Designing a minibinder against a Chloroflexota S9 peptidase domain

A tryptophan sits in a loop of this target, amid a site otherwise built largely from helices and a short stretch of β-strand. The target was the peptidase S9 prolyl oligopeptidase catalytic domain-containing protein from Chloroflexota, and its partner was a 64-residue minibinder. Every structure and binding effect described here was computed, and none was measured.

Target sequence: MSNRYELGRLDNDDCAAAALYLARQGLADPAKIAVTGRSHGGYLTMTCLTRQPELWAAGASVVPFLNWFSGHENSREDLQYWDILNMGDPVEYHDLWRERSPFFFLDRVRAPVQFICGENDPRCPPSESVAAHNKLLELGIQSELLLYEGEGHGFLKLENVIDSEVKRVEFLAKVLEK

Starting binder: GDDDGSIVIPEPGQILLILPDPKTGKPQALIIISYDPDDDDDDEEAELNRLFIRLFKERWRRRR

Predicted starting complex, target first:
């Protein structure tokens, strides 16, 4: 497995390297680089904001998981097997699981955050994003939570697909255009 | 379109949108993470990314 024990490190480092490359080459203002993604990309959006908070002006995280432990405990058996295959046994590899869970490092976030979640998402339940949103607000960090009633991991209603994408665009554009 | 954005793909699993500031001309960037370590092909994510990029360029263009 090329990504075994490396999720949240190597894939995160690739994103950080892109931001550094853009800034170093003068292809982007280092104060005006934002990040977004969905599912695993939503997870990586949050690892970017927590592991290299100095690099990012904003992040929009769509249907993410944020905590390997709670995500694992609430998952179907096939997803649990996938977690162990990539991250090792959660007792034996406890420190790795914690290190790769942005949920435990929210106090490092500097940039405004947007979470977009389906209320009934069985794959990445919104509870982690709700808790993260509330924690960021407690810390005085700008955070927005968009929770779509009746939606799961992939949105099924066209109006929700459009509404969430328009709001993600608006959130990121407002930060970048300042 | 205009100089309202460009797409650069530096690594598999990333899309970079370069966005000139309409006031200063200085470039800004948005990194869209499309990496999926799960071996499932998902054309839905690609379609959503295309929709997002189209909407972003349209919104950015209206900034002037």
């Amino acid at each position: 497995m090329s990504n075994r024990y490396e999720l949240g490190r190597l894939d995160n480092d690739d994103c950080a390297a892109a931001a550094l490359y853009l800034a170093r080459q003068g292809l982007a203002d280092p104060a005006k680089i934002a990040v977004t993604g969905r599912s695993h990309g939503g997870y990586l959006t949050m690892t970017c904001l927590t592991r290299q908070p100095e690099l990012w002006a904003a992040g929009a995280s769509v249907v993410p998981f944020l905590n390997w432990f709670s995500g694992h405990e609430n998952s179907r058996e096939d997803l649990q097997y996938w977690d162990i295959l990539n991250m090792g046994d959660p007792v034996e590899y406890h420190d790795l699981w914690r290190e790769r869970s942005p949920f435990f490092f929210l106090d490092r976030v500097r940039a405004p955050v947007q979470f977009i979640c389906g209320e009934n998402d069985p794959r990445c339940p919104p509870s982690e994003s709700v808790a993260a949103h509330n924690k960021l607000l407690e810390l005085g960090i700008q955070s927005e939570l968009l929770l779509y009633e009746g939606e799961g991991h992939g949105f099924l209603k066209l109006e929700n697909v459009i509404d969430s994408e328009v709001k993600r665009v608006e959130f990121l554009a407002k930060v970048l255009e300042k | 379109g205009d100089d309202d954005g460009s797409i650069v793909i530096p690594e598999p699993g990333q899309i970079l949108l370069i966005l000139p500031d309409p006031k200063t001309g200085k470039p800004q960037a948005l990194i869209i993470i499309s990496y999926d370590p799960d071996d499932d092909d998902d054309d839905e994510e690609a379609e959503l990314n295309r929709l997002f990029i189209r909407l972003f360029k349209e919104r950015w263009r209206r900034r002037r």

That tryptophan, the target's W56, initially touched the binder's I31. The binder's third strand paired with the target's backbone at K32, A34 and T36, while its helix laid F52, F56, R59 and W60 along the target helix around V169 and A173. A script chose the substitutions, which were all in the binder, and each design was compared with the template, meaning the best binder so far.

1. It seemed that L30Y/I31R/E45Y, when placed in the template, was highly unfavorable to predicted binding. The binder's I31 had nestled among the target's A18, A19, L22, I33 and W56 and hydrogen-bonded to its strand, whereas R31 held no lasting contact. The binder adopted a different pose, with Y30 on the target's L22 and Y45 still against the target's R38. A charge in that greasy pocket was a plausible culprit, though it was not tested alone.

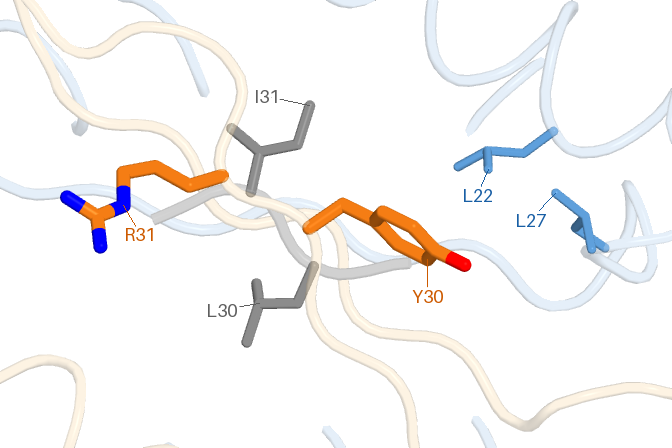
L30Y and I31R near the target's L22 and L27, with the old binder laid onto the new pose, old side chains in gray, new ones in orange and target residues in blue. Each close-up shows one of several predicted models, with close polar atoms joined by dashes; a bond that most other predictions lack is treated as absent in the text.

2. If the binder underwent R59Y, its complex with the target was predicted to form about as readily. On the binder's helix, tyrosine preserved the arginine's packing against the target's V169, E170 and A173 but gave up its salt bridges to E170 and E177. Those charge pairs apparently added little, as is common where water competes for them.

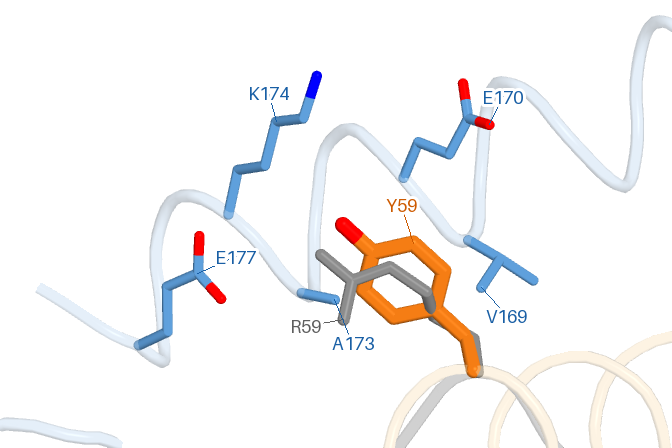
R59Y beside the target's V169, E170, A173 and E177.

3. Computationally, the binder carrying L30N/I32D/F56M bound far less favorably than the template. No reliable pose emerged. In the template, the binder's L30 had rested on the target's A34, V35 and L172, I32 on T36, and F56 on V169, L172 and A173. Making the pairing strand polar probably cost both packing and strand stability, but the blame could not be divided.

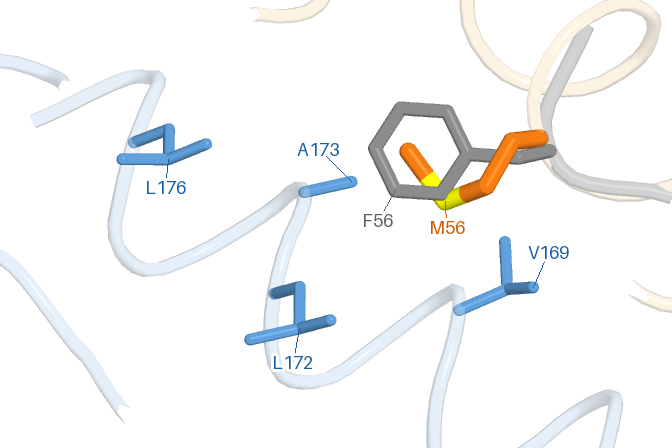
F56M with the target's V169, L172, A173 and L176.

4. Placed in the template, Y35F/E45D/R63F seemed inconsequential for predicted binding. The binder's loop residue Y35 had hydrogen-bonded to the target's N3 and leaned on D11 and H40, while F35, lacking the hydroxyl, only grazed G41. In the binder's helix, D45 formed a salt bridge with the target's R38, and F63 took over the contact with the target's E177. These changes either mattered little or cancelled out.

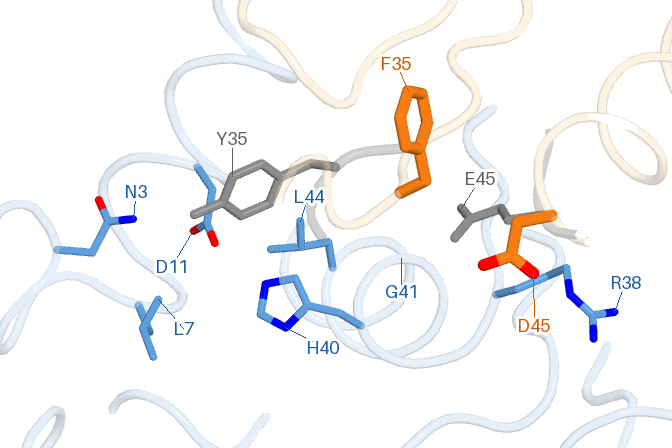
Y35F and E45D with the target's N3, D11, R38, H40 and G41.

5. With E44L, the complex was expected to form as readily as before. This glutamate on the binder's helix had only brushed the target's G154 and F155, and leucine found no stable partner. Extra hydrophobicity presumably had nothing to bury itself against.

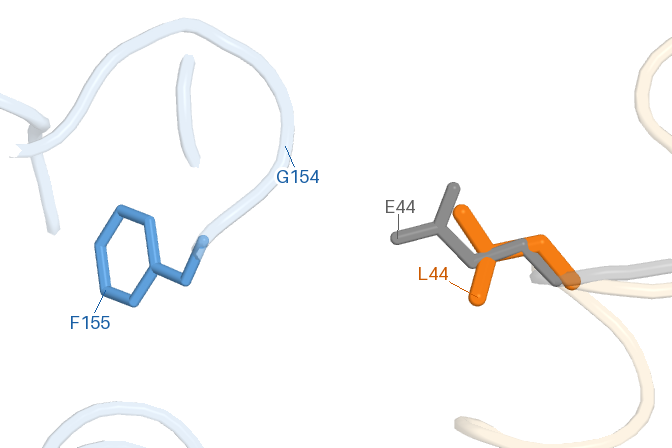
E44L near the target's G154 and F155.

6. In the calculations, the binder carrying S34A bound more favorably than the template, and it became the new template. The serine, on the third strand, had made no consistent contact. Alanine packed against the target's L44 and formed a backbone hydrogen bond with T36, roles previously held by the binder's I33.

The strand had in effect slid by one residue. The binder's L30 now faced the target's L22, A28 and I33, and the binder's I32 occupied the pocket by the target's W56. A small nonpolar side chain at position 34 may have favored this register by fitting beside the target's L44 without burying a hydroxyl.

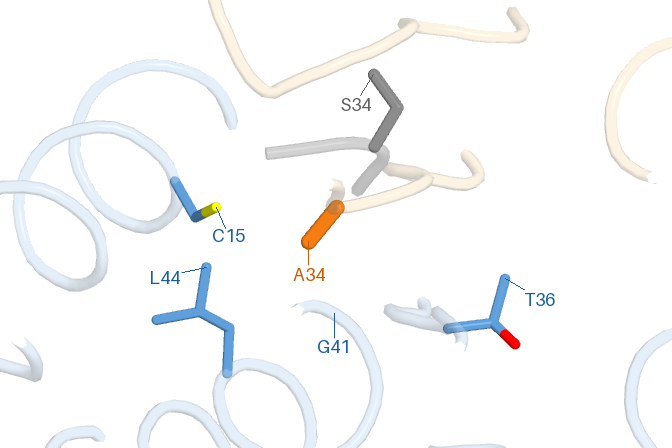
S34A with the target's C15, T36, G41 and L44, the old binder laid onto the new pose.

7. It appeared that L55R made no real difference to predicted binding, so the template remained the S34A binder. Leucine on the binder's helix had lain against the target's E165. Arginine might have paired with that acid, but it only skimmed the target's V169, suggesting a peripheral position.

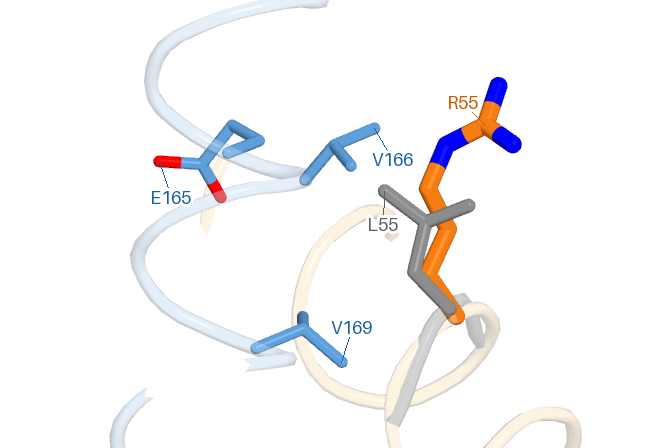
L55R beside the target's E165, V166 and V169.

8. If the binder took on Q14F/I32K/F52W, its complex was predicted to form much less readily. The pose shifted. The binder's I32 had filled the pocket lined by the target's C15, A18, A19 and W56, but K32 lay on T36, uncomfortably near the positive R168, and lost the backbone pairing. The binder's W52 kept only the target's T36, letting go of R168, V169 and L172, while F14 settled on the target's D14 and C15. Lysine's aversion to burial was a likely cause, though the bulky tryptophan may have contributed.

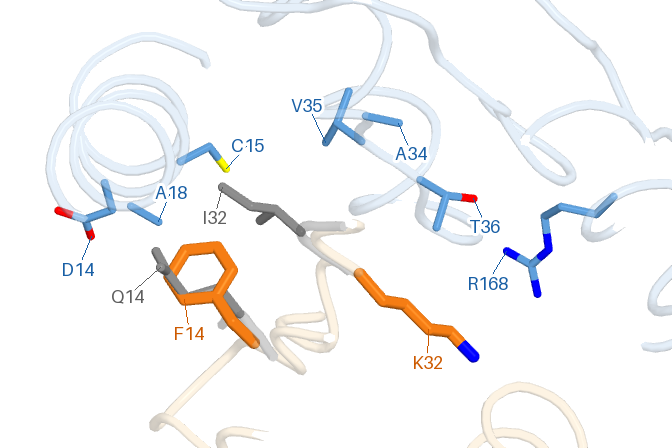
I32K and Q14F with the target's D14, C15, A18, T36 and R168.

9. Computationally, the D40E binder bound comparably to the template. Neither acid at this binder loop position engaged the target, so lengthening the side chain changed nothing evident at the interface.

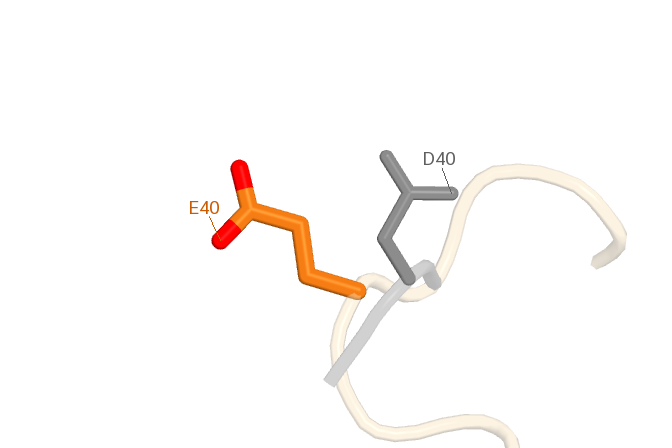
D40E, with no target residue close enough to be drawn.

10. When placed in the template, D36Q seemed neutral for predicted binding. Aspartate and glutamine in this binder loop both rested against the target's H40, so the contact apparently did not depend on a negative charge.

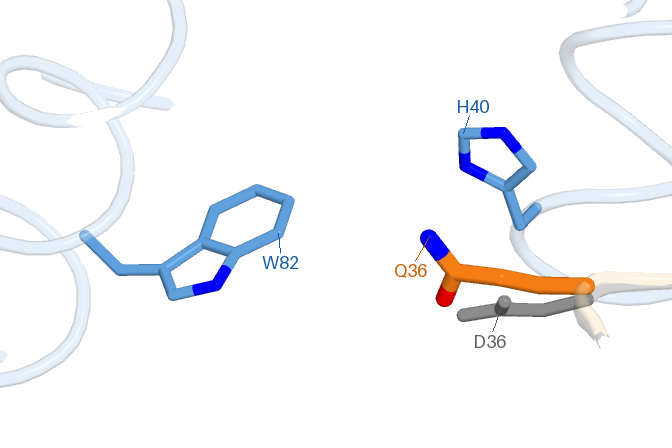
D36Q next to the target's H40 and W82.

11. After I18S/F52M/F56L, the complex was expected to form about as readily. On the binder's helix, M52 retained the target's R168 and V169 but lost T36 and L172, and L56 retained only V169. S18, on the second strand, dropped a faint contact with the target's L27. Meanwhile the binder's I31 reached the target's L172 and its L55 reached V169, so neighbors may have made up for the missing rings.

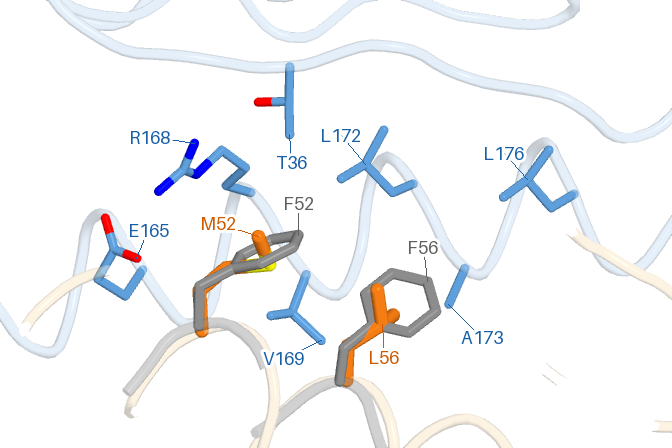
F52M and F56L with the target's T36, R168, V169, L172 and A173.

12. As modelled, the binder carrying Q28D/L30V/Y35D bound on a par with the template. V30, a good strand former, preserved the leucine's backbone pairing and its packing on the target's L22, A28 and I33. The binder's D28 gained a salt bridge with the target's K32 but also sat near the negative D29, which may have offset it. The binder's D35 made no lasting contact, where tyrosine had by now only grazed the target's G41.

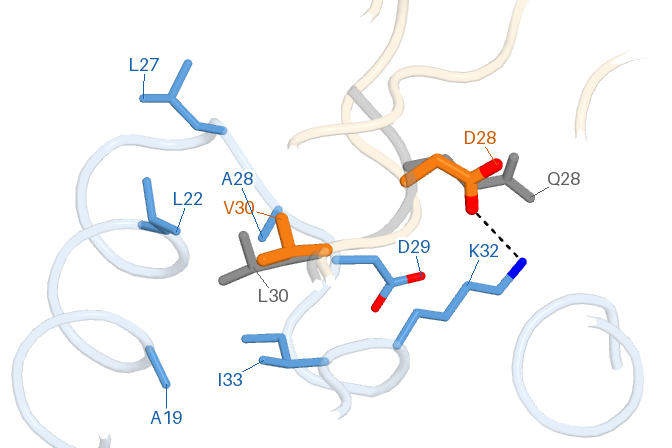
L30V and Q28D with the target's L22, A28, D29, K32 and I33.

13. It seemed that P27E/F52Y/L55W was strongly unfavorable to predicted binding. On the binder's helix, W55 spread over the target's I162, E165 and V166, and Y52 hydrogen-bonded to the backbone of R168 but left T36 and L172. The pose shifted, with the binder's E27 taking over the backbone bond to the target's D29 and the binder's L30 leaving the target's L22. The strand appeared to slip toward its old register, although no single substitution could be blamed.

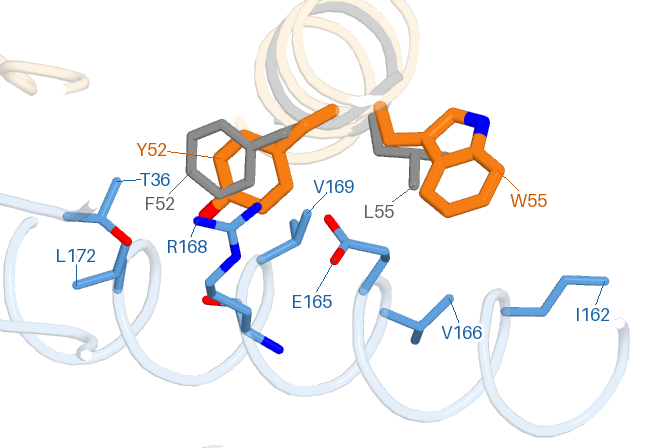
F52Y and L55W with the target's T36, I162, E165, V166, R168 and L172.

14. If the binder underwent F56L alone, its complex was predicted to form just as readily. Leucine held on to the target's V169 while releasing L172 and A173, and the binder's I31 again picked up the target's L172. An aromatic ring thus seemed optional at this helix position.

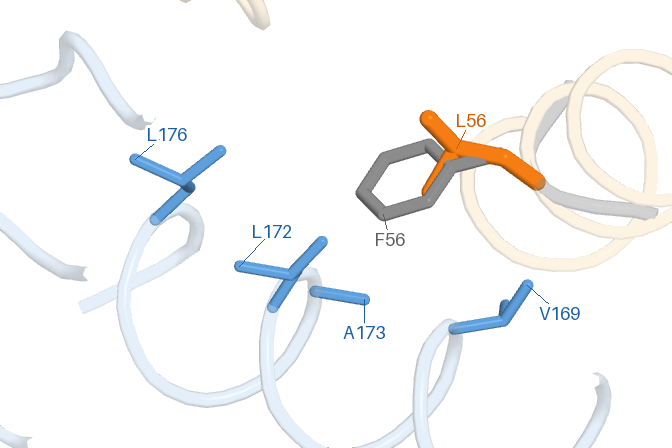
F56L beside the target's V169, L172 and A173.

15. Computationally, the binder carrying L30K/A34R/L55Q bound much less favorably than the template. Its placement was too uncertain to assign contacts. The binder's L30 and A34 had paired with the target's strand and packed by its L22 and L44, respectively, so long, charged side chains probably suited them poorly. Position 55 was the weaker suspect, having already accepted arginine.

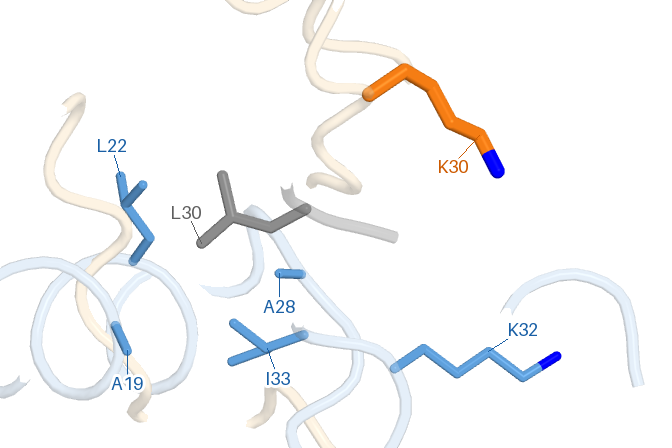
L30K with the target's A19, L22, A28, K32 and I33, the variant laid onto the earlier design's pose.

16. In the template, Q14Y/I18M/L30I appeared to be of little consequence for predicted binding. On the binder's second strand, Y14 traded a hydrogen bond to the backbone of the target's D14 for packing on D14, C15 and A18, while M18 lightly touched the target's L22 and L27. The binder's I30 kept the strand pairing and the target's L22 and A28, but lost I33. Like valine, isoleucine seemed an adequate stand-in for leucine.

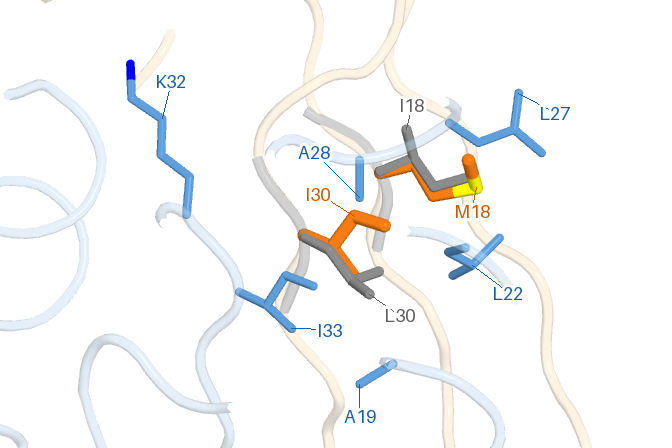
L30I and I18M with the target's L22, L27, A28 and I33.

17. With G1S/Q14Y/Q28E, the complex was predicted to form more readily, and this design became the template. The binder's E28 kept its backbone bond to the target's D29 while packing against the target's K32 and forming a salt bridge with it. Unlike the shorter aspartate, it showed no close like-charge contact with D29. The binder's Y14 again covered the target's D14, C15 and A18, and position 1 stayed out of contact. Glutamate's reach offered an attractive explanation, but none of these substitutions was tested alone.

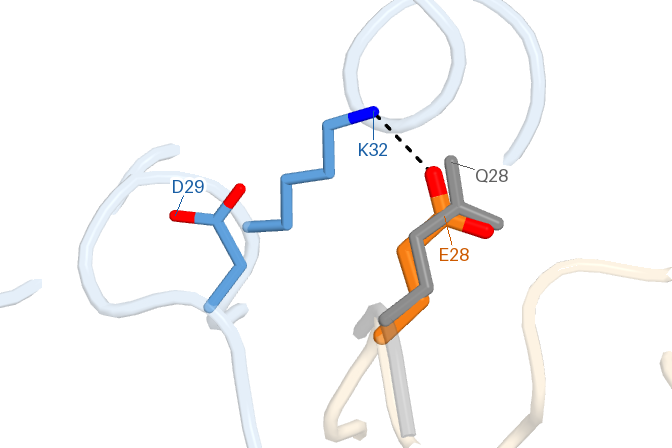
Q28E beside the target's D29 and K32.

18. In the calculations, the R59A binder bound comparably to the template, and the substitution was not kept. Alanine gave up the salt bridges to the target's E170 and E177 and scarcely reached V169, while the binder's R63 moved onto the target's A173 and K174. Together with R59Y, this suggested that the arginine was dispensable.

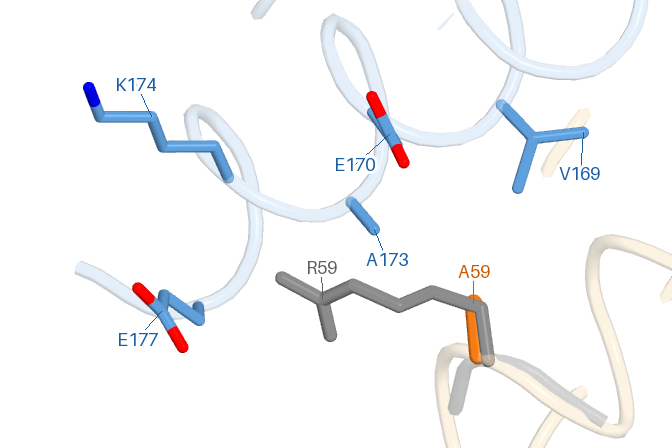
R59A with the target's V169, E170, A173, K174 and E177.

The best binder overall was design 17, which carried G1S/Q14Y/Q28E/S34A. It was predicted to bind better than the starting binder, and its interface was modelled with confidence.

Final binder: SDDDGSIVIPEPGYILLILPDPKTGKPEALIIIAYDPDDDDDDEEAELNRLFIRLFKERWRRRR

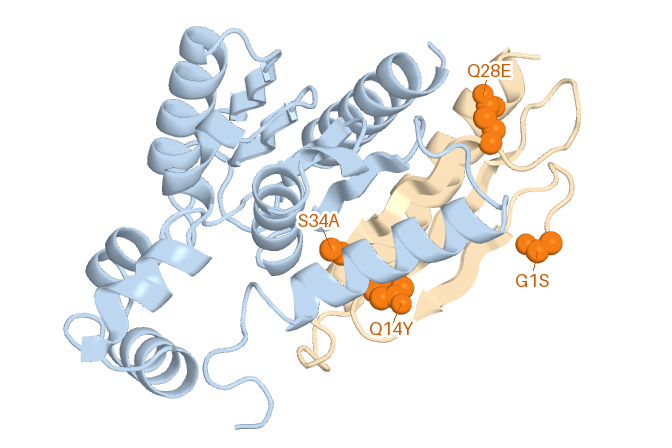
The whole final complex, with the target in pale blue, the binder in pale orange and the side chains that differ from the start as orange spheres.

Above all, the predictions favored a binder strand paired with the target's backbone from D29 to T36, with nonpolar side chains at binder positions 30, 32 and 34. Position 30 accepted leucine, valine or isoleucine against the target's L22 and A28. Position 32 placed isoleucine by the target's C15, A19 and W56, and alanine at position 34, beside the target's L44, was the only gain traced to a single substitution. Glutamate at binder position 28, facing the target's K32, and tyrosine at position 14, over the target's D14, C15 and A18, were favored as part of a set.

On the binder's helix, the predictions supported hydrophobic cover for the target's V169 and L172, with phenylalanine or methionine at position 52 and phenylalanine or leucine at 56. The binder's W60 packed on the target's A173, L176 and E177 but was never varied. Single substitutions at binder positions 36, 40, 44, 55 and 59 made little predicted difference.

The clearest thing to avoid was charge in the middle of the pairing strand, since every design that put it at binder positions 30 to 34 was predicted to bind far worse. Tyrosine or tryptophan at position 52 also appeared only in large losses. All of those designs carried several substitutions, so these warnings remain inferences.